A surface that mixes exposed aliphatic side chains with carboxylates and amides asks a binder to cover the greasy atoms without leaving their polar neighbours unpaired. This site, on a bacterial SMI1 / KNR4 family protein, poses that problem across a C-terminal helix and the nearby loops and strands. All structures and outcomes here come from computation, not from an assay.

Target: MELTKAEIKLLRKAYSVMADTHRKYHPESEKDISEFENKFEPIPSEYRYLLKEFGGCHFVDPWIFTLEELGCEYPAFIANCTDDEENNISNNTVFPIGGLGDGSLVCILKETDKIVVLPHDVYVTSVDDLEIIAESFKELVFALAEQGIELDNQIK

Starting minibinder, 64 residues: MRRYERGARYTLKEVLEIGAELLAEFPEEVADEIRKRALREGRDDLFKSWQIIERFIELVEEER

The two are predicted to dock like this:
Amino acid sequence: MELTKAEIKLLRKAYSVMADTHRKYHPESEKDISEFENKFEPIPSEYRYLLKEFGGCHFVDPWIFTLEELGCEYPAFIANCTDDEENNISNNTVFPIGGLGDGSLVCILKETDKIVVLPHDVYVTSVDDLEIIAESFKELVFALAEQGIELDNQIK
Amino acid sequence: MRRYERGARYTLKEVLEIGAELLAEFPEEVADEIRKRALREGRDDLFKSWQIIERFIELVEEER
Repeated sequence: MELTKAEIKLLRKAYSVMADTHRKYHPESEKDISEFENKFEPIPSEYRYLLKEFGGCHFVDPWIFTLEELGCEYPAFIANCTDDEENNISNNTVFPIGGLGDGSLVCILKETDKIVVLPHDVYVTSVDDLEIIAESFKELVFALAEQGIELDNQIK
Repeated sequence: MRRYERGARYTLKEVLEIGAELLAEFPEEVADEIRKRALREGRDDLFKSWQIIERFIELVEEER
């Protein structure tokens, strides 16, 4: 993910006004990222960049997992997908990157890099049936960051 | 009313538009205070958009 100076400034602003202080959001170490990747799989490059340079975030829903959260959510995702071998929603087709307050996952669709929602309350077996909420991880993050900043402005 | 469903997901823009419609009957100062309260609770509750709309409705009813 290549960011202009203006884009970096916008992200820094979003992190500065983010209301969720119960989670620790911080740039992740290359060592910890590499340990995850060696154990499981490479993190998609735009998400990896965010983790490395900024960390996870929760500007507005959905939140983007910190590396610690991903370390729990990714194995849980894998356990559920591999037990349901009759569907094509698996680590071969999506990568979980965040969550919604209802328990749904937000994922990168590996084929297209689009961002999709994996609902918790409806059985879905095809990636073609998933709701697309952004055209890329970068688009998602900046849409969330802009909303987080606007929310802070509306509250003042 | 028909723009609101429990459990549905709304962008901040949609939440603000619905909120503005609900607040149209109030003086600006009152509407501004209600809007800020509803949005503060949504942020504190990690922003569940349909719950913010419910909070708008509750605060509007309290003001009436």

In the starting model, binder Leu12 and Leu16 on helix 1 and Leu39 on helix 2 lie along the target helix, between Gln147 and Ile155. Binder Arg35, Lys36 and Arg40 hydrogen-bond to the end of the target chain, while Arg9 and Arg43 pair with target Glu131 and Asp152, respectively. Each step is made on, and compared with, the best design so far, called the reference.

Step 1 is R43E with K48E, and as a result predicted affinity falls sharply. In the reference, binder Arg43 on helix 2 forms a salt bridge with target Asp152, and loop residue Lys48 rests on target Gly101. The variant cannot be placed reliably. Repulsion between the new Glu43 and target Asp152 is a plausible cause, though neither charge reversal is tested alone.

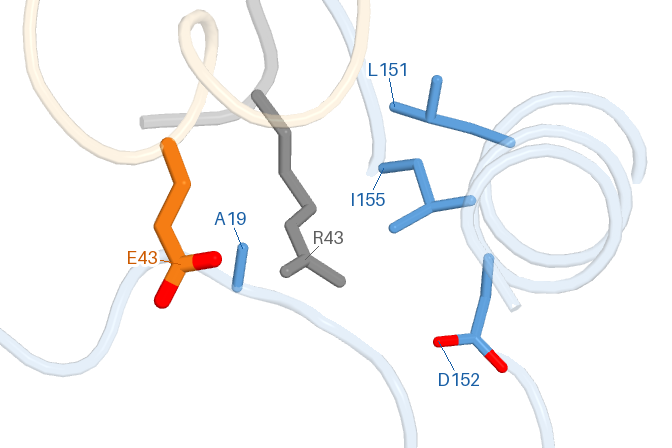
R43E overlaid on the reference pose near target Ala19, Leu151, Asp152 and Ile155, with the old side chain gray, the new one orange and target residues blue. Here and below, any dashes link polar atoms that lie close in one sampled model; only those that persist from model to model count as bonds in the text.

Step 2 combines L39F, R43K and K48R, and the predicted interface is likely far worse than that of the reference. Binder Leu39 normally fits against target Leu151, Gln154 and Ile155, but this variant has no dependable pose. Both basic positions keep their charge, so suspicion falls on the larger, rigid phenyl ring, without proof.

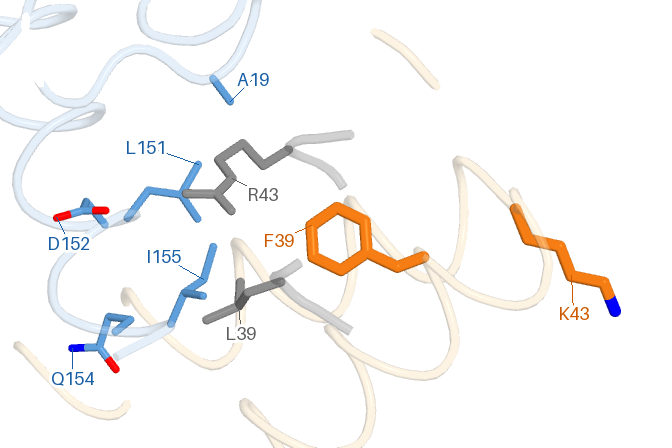
R43K and L39F on the reference pose, beside target Ala19, Leu151, Asp152, Gln154 and Ile155.

In step 3, after R35E, R43L and F47W, modelled binding is far worse than the reference's. Binder Arg35 had hydrogen-bonded to the side chain and backbone of target Gln154, and loop residue Phe47 had covered target Val60. The new geometry is uncertain, but glutamate cannot replace arginine as a donor, and leucine cannot form the salt bridge to target Asp152.

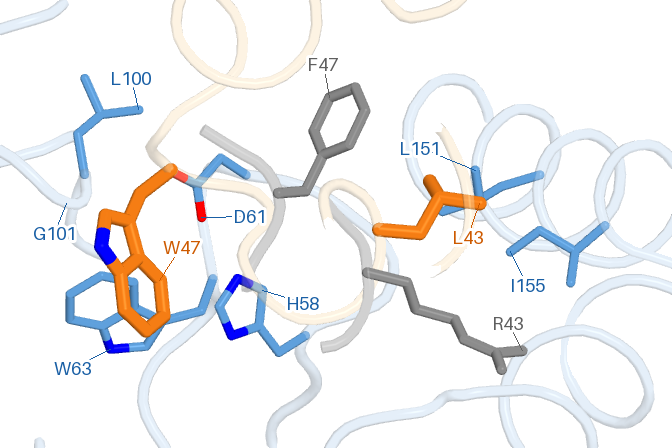
R43L and F47W on the reference pose, among target residues including His58, Trp63, Leu151 and Ile155.

Step 4 evaluates R9K, K36R and R40Y, and the computed call is strongly unfavorable. In the reference, binder Arg9 reaches target Leu100 and Glu131, while Lys36 and Arg40 bond to the backbone of target Lys156 and Ile155. Tyrosine may suit that chain end poorly, but without a trustworthy pose the contacts cannot settle it.

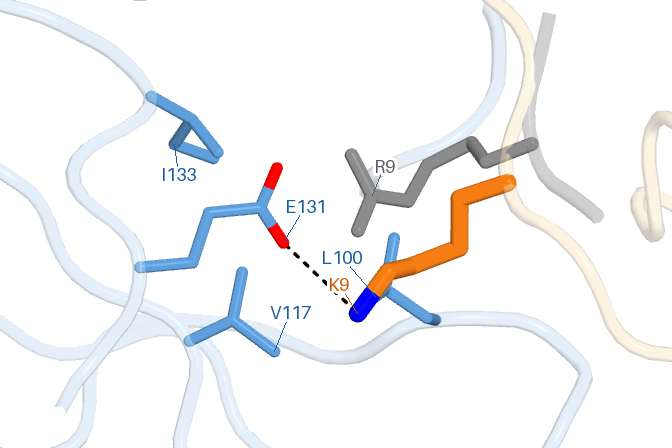
R9K beside target Leu100, Val117, Glu131 and Ile133.

Step 5 scores L12Q with L39I; the predicted verdict is severely detrimental. Binder Leu12 ordinarily lies on target Gln147, Glu150 and Leu151, sharing that leucine with binder Leu39. No clear placement emerges. Adding a polar amide at one position and moving the branch point at the other may disrupt the same hydrophobic patch from both sides.

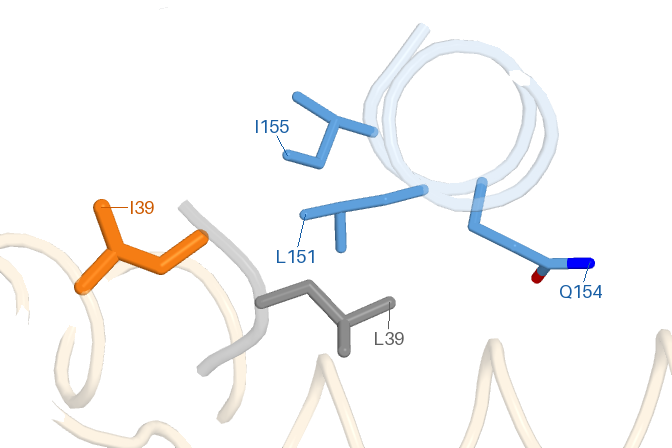
L39I on the reference pose, with target Leu151, Gln154 and Ile155.

In step 6, T11K and L12Y are predicted to render the binder far less potent at binding than the reference. Binder Thr11, just before helix 1, only grazes target Gln147, whereas Leu12 packs against it and bonds to it through the backbone. The variant's position is unresolved; tyrosine may be too bulky for this close approach.

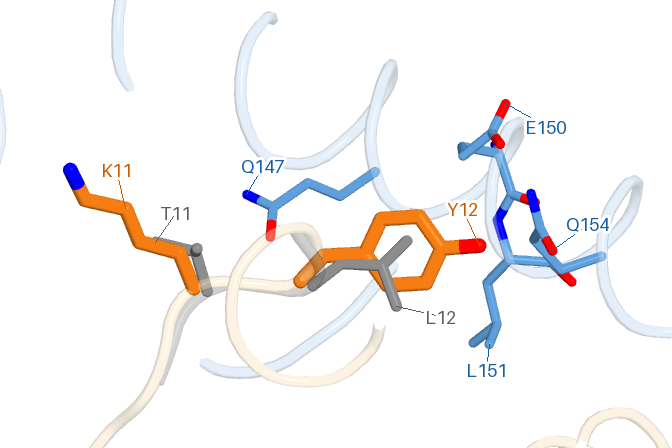
L12Y and T11K on the reference pose, facing target Gln147, Glu150, Leu151 and Gln154.

Step 7 makes R35H and L39V, and expected affinity drops steeply. Both changes shorten helix 2 side chains that meet target Gln154. Histidine may not reach arginine's hydrogen-bond partners, and valine may leave target Leu151 and Ile155 less covered, although there is no reliable complex to inspect. The starting design is still the reference.

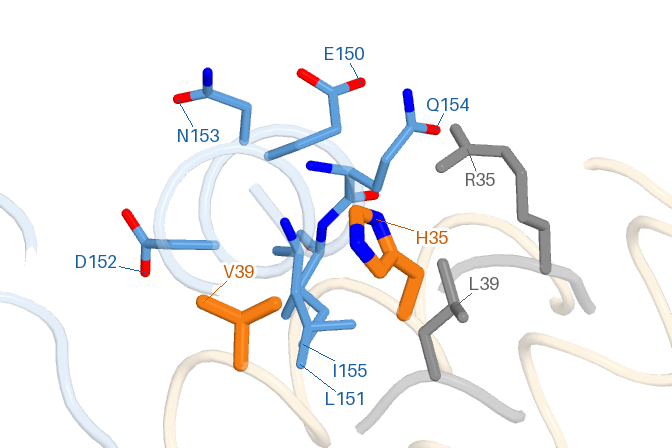
L39V and R35H on the reference pose, along target Glu150 through Ile155.

Step 8 combines R9A, R43K and K48N, and the predicted interface is likely better than that of the reference. Binder Lys43 keeps the salt bridge to target Asp152 and the packing on Leu151 and Ile155, and it gains a hydrogen bond to the Val17 backbone. Binder Ala9 still touches target Leu100 but gives up the Glu131 salt bridge, and Asn48 only brushes target Asp61 and Gly101. The new bond may help, though R43K is not isolated and does not rescue step 2. All three changes carry forward.

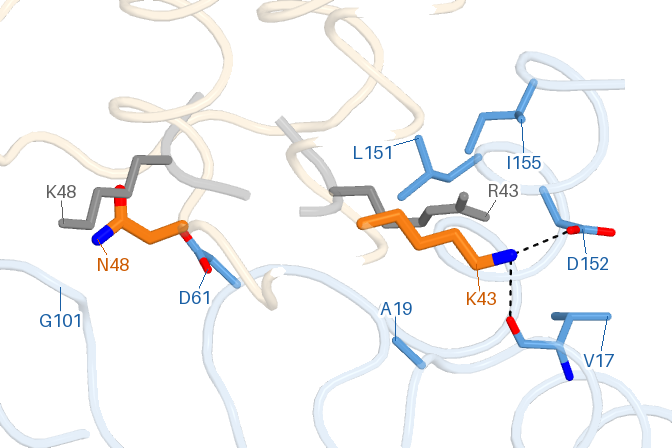
R43K and K48N with target residues including Val17, Asp61, Gly101 and Asp152.

In step 9, after A9M and D45Y, modelled binding is better than the reference's. Binder Met9 extends from its loop to target Asp61, Pro62 and Ile133 as well as Leu100, suggesting that a long, flexible, nonpolar side chain fills space alanine leaves empty. Binder Tyr45 has no persistent contact, though removing a negative charge could matter. Binder Arg40 loses its bond to the target Ile155 backbone. Both changes are kept.

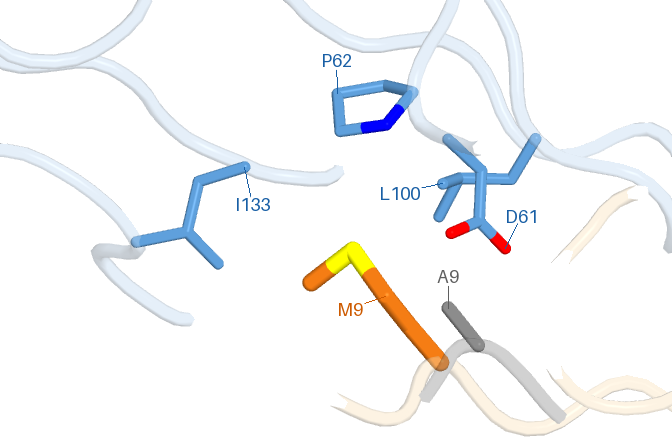
A9M among target Asp61, Pro62, Leu100 and Ile133.

Step 10 evaluates L39M with D44L, and the computed call is strongly unfavorable. Binder Met39 retains target Leu151 but loses Gln154 and Ile155. Binder Leu44, also on helix 2, merely skims target Ala19 and Thr21. The likely cost is thinner packing on the target helix, together with a hydrophobic side chain that finds little to cover.

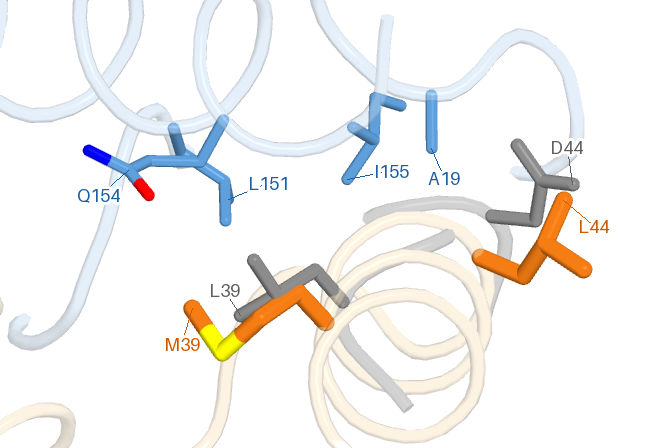
L39M and D44L near target Ala19, Leu151, Gln154 and Ile155.

Step 11 scores R35N with D44L; the predicted verdict is heavily detrimental. Binder Asn35 appears too short to keep the hydrogen bonds to target Gln154, and Leu44 again makes only glancing contact with target Ala19. Because D44L is shared with step 10, it could contribute to both losses.

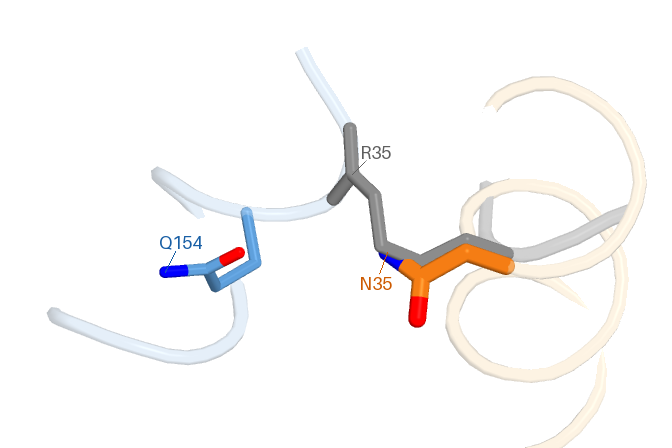
R35N beside target Gln154.

In step 12, L16V and S49R are predicted to leave binding much weaker than in the reference. There, binder Leu16 leans on target Gln154, and Ser49 on helix 3 holds target Asp61 through both backbone and hydroxyl. The variant finds no convincing pose. Arginine complements the aspartate's charge but may be too long for a place where serine fits closely.

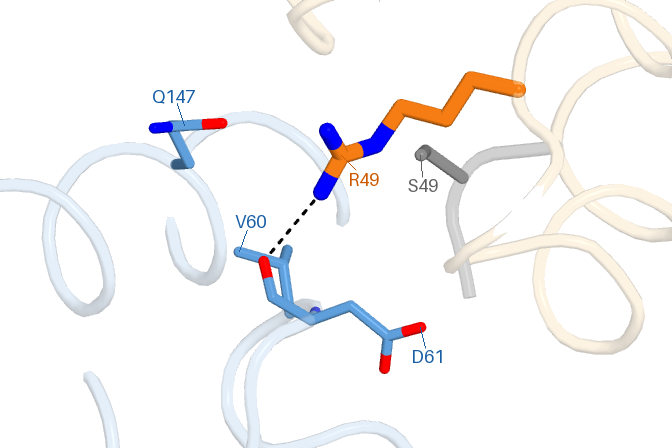
S49R near target Val60, Asp61 and Gln147.

Step 13 makes Y10F, L12I and L39I, and predicted affinity decreases greatly. Binder Ile12 loses target Glu150, Phe10 loses a faint contact with target Asp61, and Ile39 keeps leucine's partners. The pose shifts, separating binder Leu46 from target His58 while adding hydrogen bonds to target Ile155 and Asp61. These mixed contacts do not explain so large a loss.

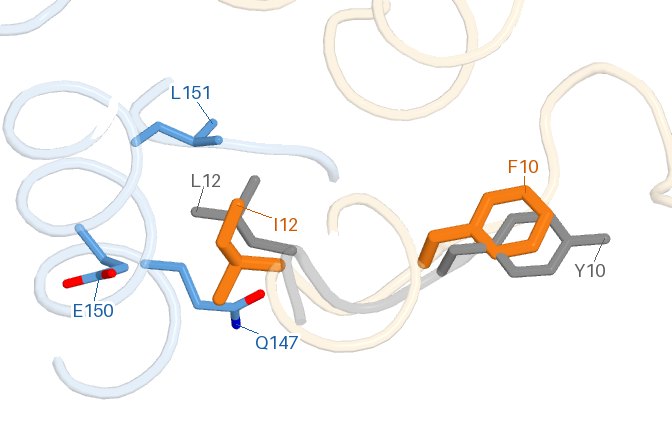
L12I and Y10F with target Gln147, Glu150 and Leu151.

Step 14 pairs L12Y with K36D, and the computed interface is likely far worse than that of the reference. Binder Lys36 had lain against target Ile155 and bonded to the Lys156 backbone, a role poorly suited to a short, acidic side chain. As in step 6, a variant with Tyr12 cannot be positioned with confidence, but again a second change shares the suspicion.

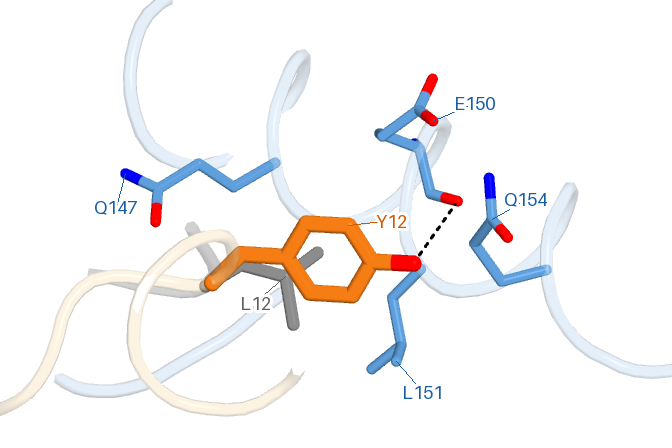
L12Y facing target Gln147, Glu150, Leu151 and Gln154.

In step 15, after L12W, K43R and D44K, modelled binding is far below the reference's. The changes enlarge the binder side chains that meet target Leu151, including the donor to the Val17 backbone, and no credible pose results. The starting design accommodates Arg43, so the bulky indole or the charge reversal seems the likelier cause.

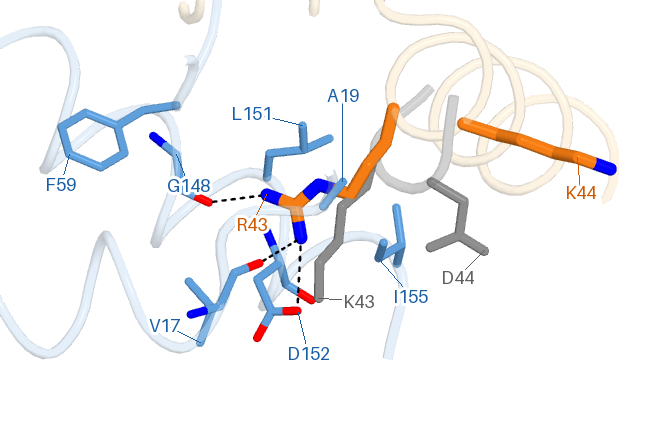
K43R and D44K with target residues including Val17, Ala19, Leu151 and Asp152.

Step 16 evaluates G42A with L46G, and the computed call is favorable. Binder Ala42 on helix 2 lightly touches target Leu151, while Gly46 trades leucine's packing on target His58 for a backbone hydrogen bond to Trp63. The pose shifts, bringing binder Met1 onto target Pro62 and Ala143, and Arg2 onto target Ile132. Binder Met9 loses target Ile133, and Lys36 loses its bond to target Lys156. Glycine's flexibility may let the loop settle differently, but the changes are tested only together. Both enter the reference.

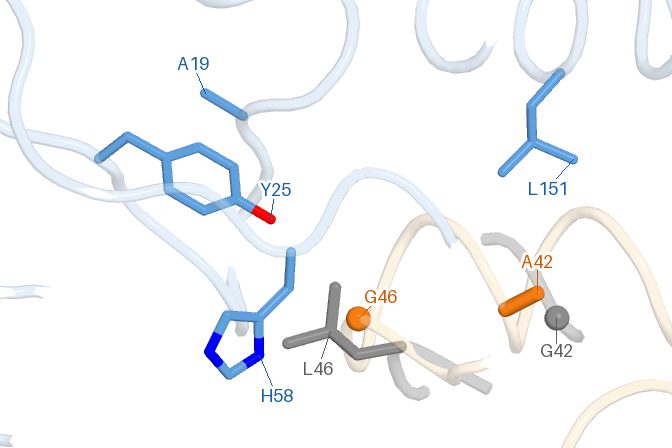
L46G and G42A near target Ala19, Tyr25, His58 and Leu151.

Step 17 scores F26L, L39M and F47L; the predicted verdict is detrimental. Binder Met39 keeps target Leu151 but exchanges Ile155 for Gln154. In the binder's loops, position 26 has no lasting contact either way, and position 47 remains marginal. Binder Met1 leaves target Pro62, and Arg2 loses its packing and backbone pairing with target Ile133, so part of the cost may arise away from the changes.

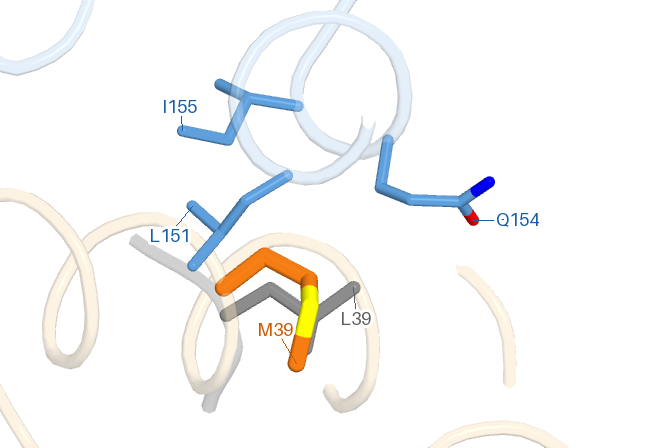
L39M against target Leu151, Gln154 and Ile155.

In step 18, L12W and K43L are expected to render the binder far less potent at binding. Binder Trp12 keeps leucine's contacts and adds target Val60. Binder Leu43 still packs, but it forfeits the bond to target Val17 and sits against Asp152 with no countercharge. Binder Met1 and Arg2 also lose contacts. Any extra packing apparently fails to offset these losses.

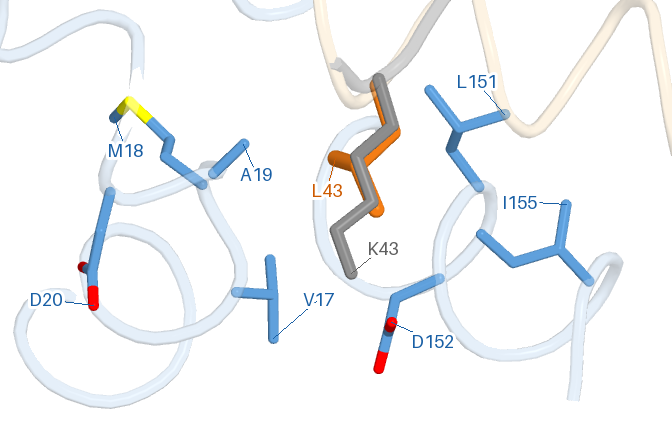
K43L among target Val17 through Asp20, Leu151, Asp152 and Ile155.

Step 19 makes Y4F and L12N, and predicted affinity decreases. Binder Tyr4 had covered target Leu100, Val117 and Glu131, while Phe4 holds none of them, hinting that the hydroxyl helps seat this loop. Binder Asn12 hydrogen-bonds to target Glu150 and the Gln147 backbone. The pose shifts, and although binder Lys43 and Phe47 gain packing, Met1 and Arg2 lose some. Neither change is kept.

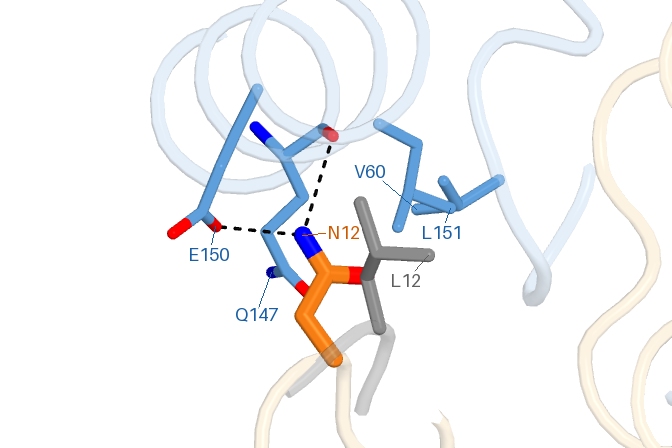
L12N beside target Val60, Gln147, Glu150 and Leu151.

The best design is the one from step 16, which differs from the start by R9M, G42A, R43K, D45Y, L46G and K48N. Its interface is modelled with confidence, and its predicted binding is far better than that of the starting design.

Final sequence: MRRYERGAMYTLKEVLEIGAELLAEFPEEVADEIRKRALREAKDYGFNSWQIIERFIELVEEER

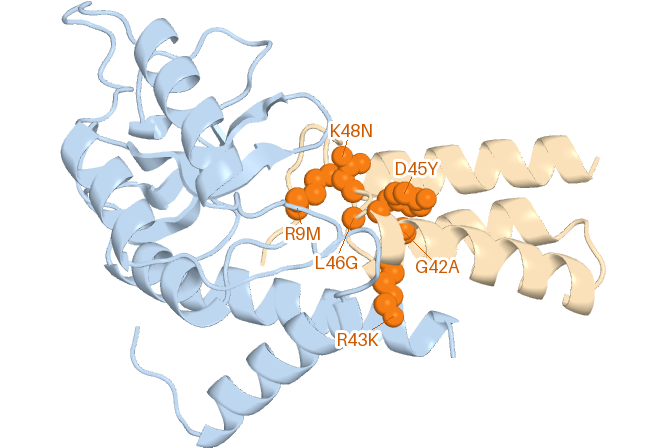
The whole final complex, with the target pale blue, the binder pale orange and side chains that differ from the start as orange spheres.

Along the target's C-terminal helix, the predictions favor leucine at binder positions 12 and 39, around target Leu151, with Leu16 alongside. Every variant replacing one of them fares worse, though always in company with other changes. Long donors flank this patch: binder Arg35 for target Gln154, and Lys43 for target Asp152 and the Val17 backbone.

Across the target's loops and strands, the predictions favor a flexible nonpolar residue at binder position 9, near target Pro62 and Leu100, and small residues where the backbone bonds directly: Gly46 at target Trp63 and Ser49 at target Asp61. Binder Met1, Arg2 and Tyr4 broaden the final interface, while Asp44 and Tyr45 hydrogen-bond to target Arg23 and His22. The models argue against aromatic or beta-branched substitutes for the central leucines, a neutral or acidic residue at binder position 43, shorter side chains at 35, and changes that pull the binder's N-terminus off the target.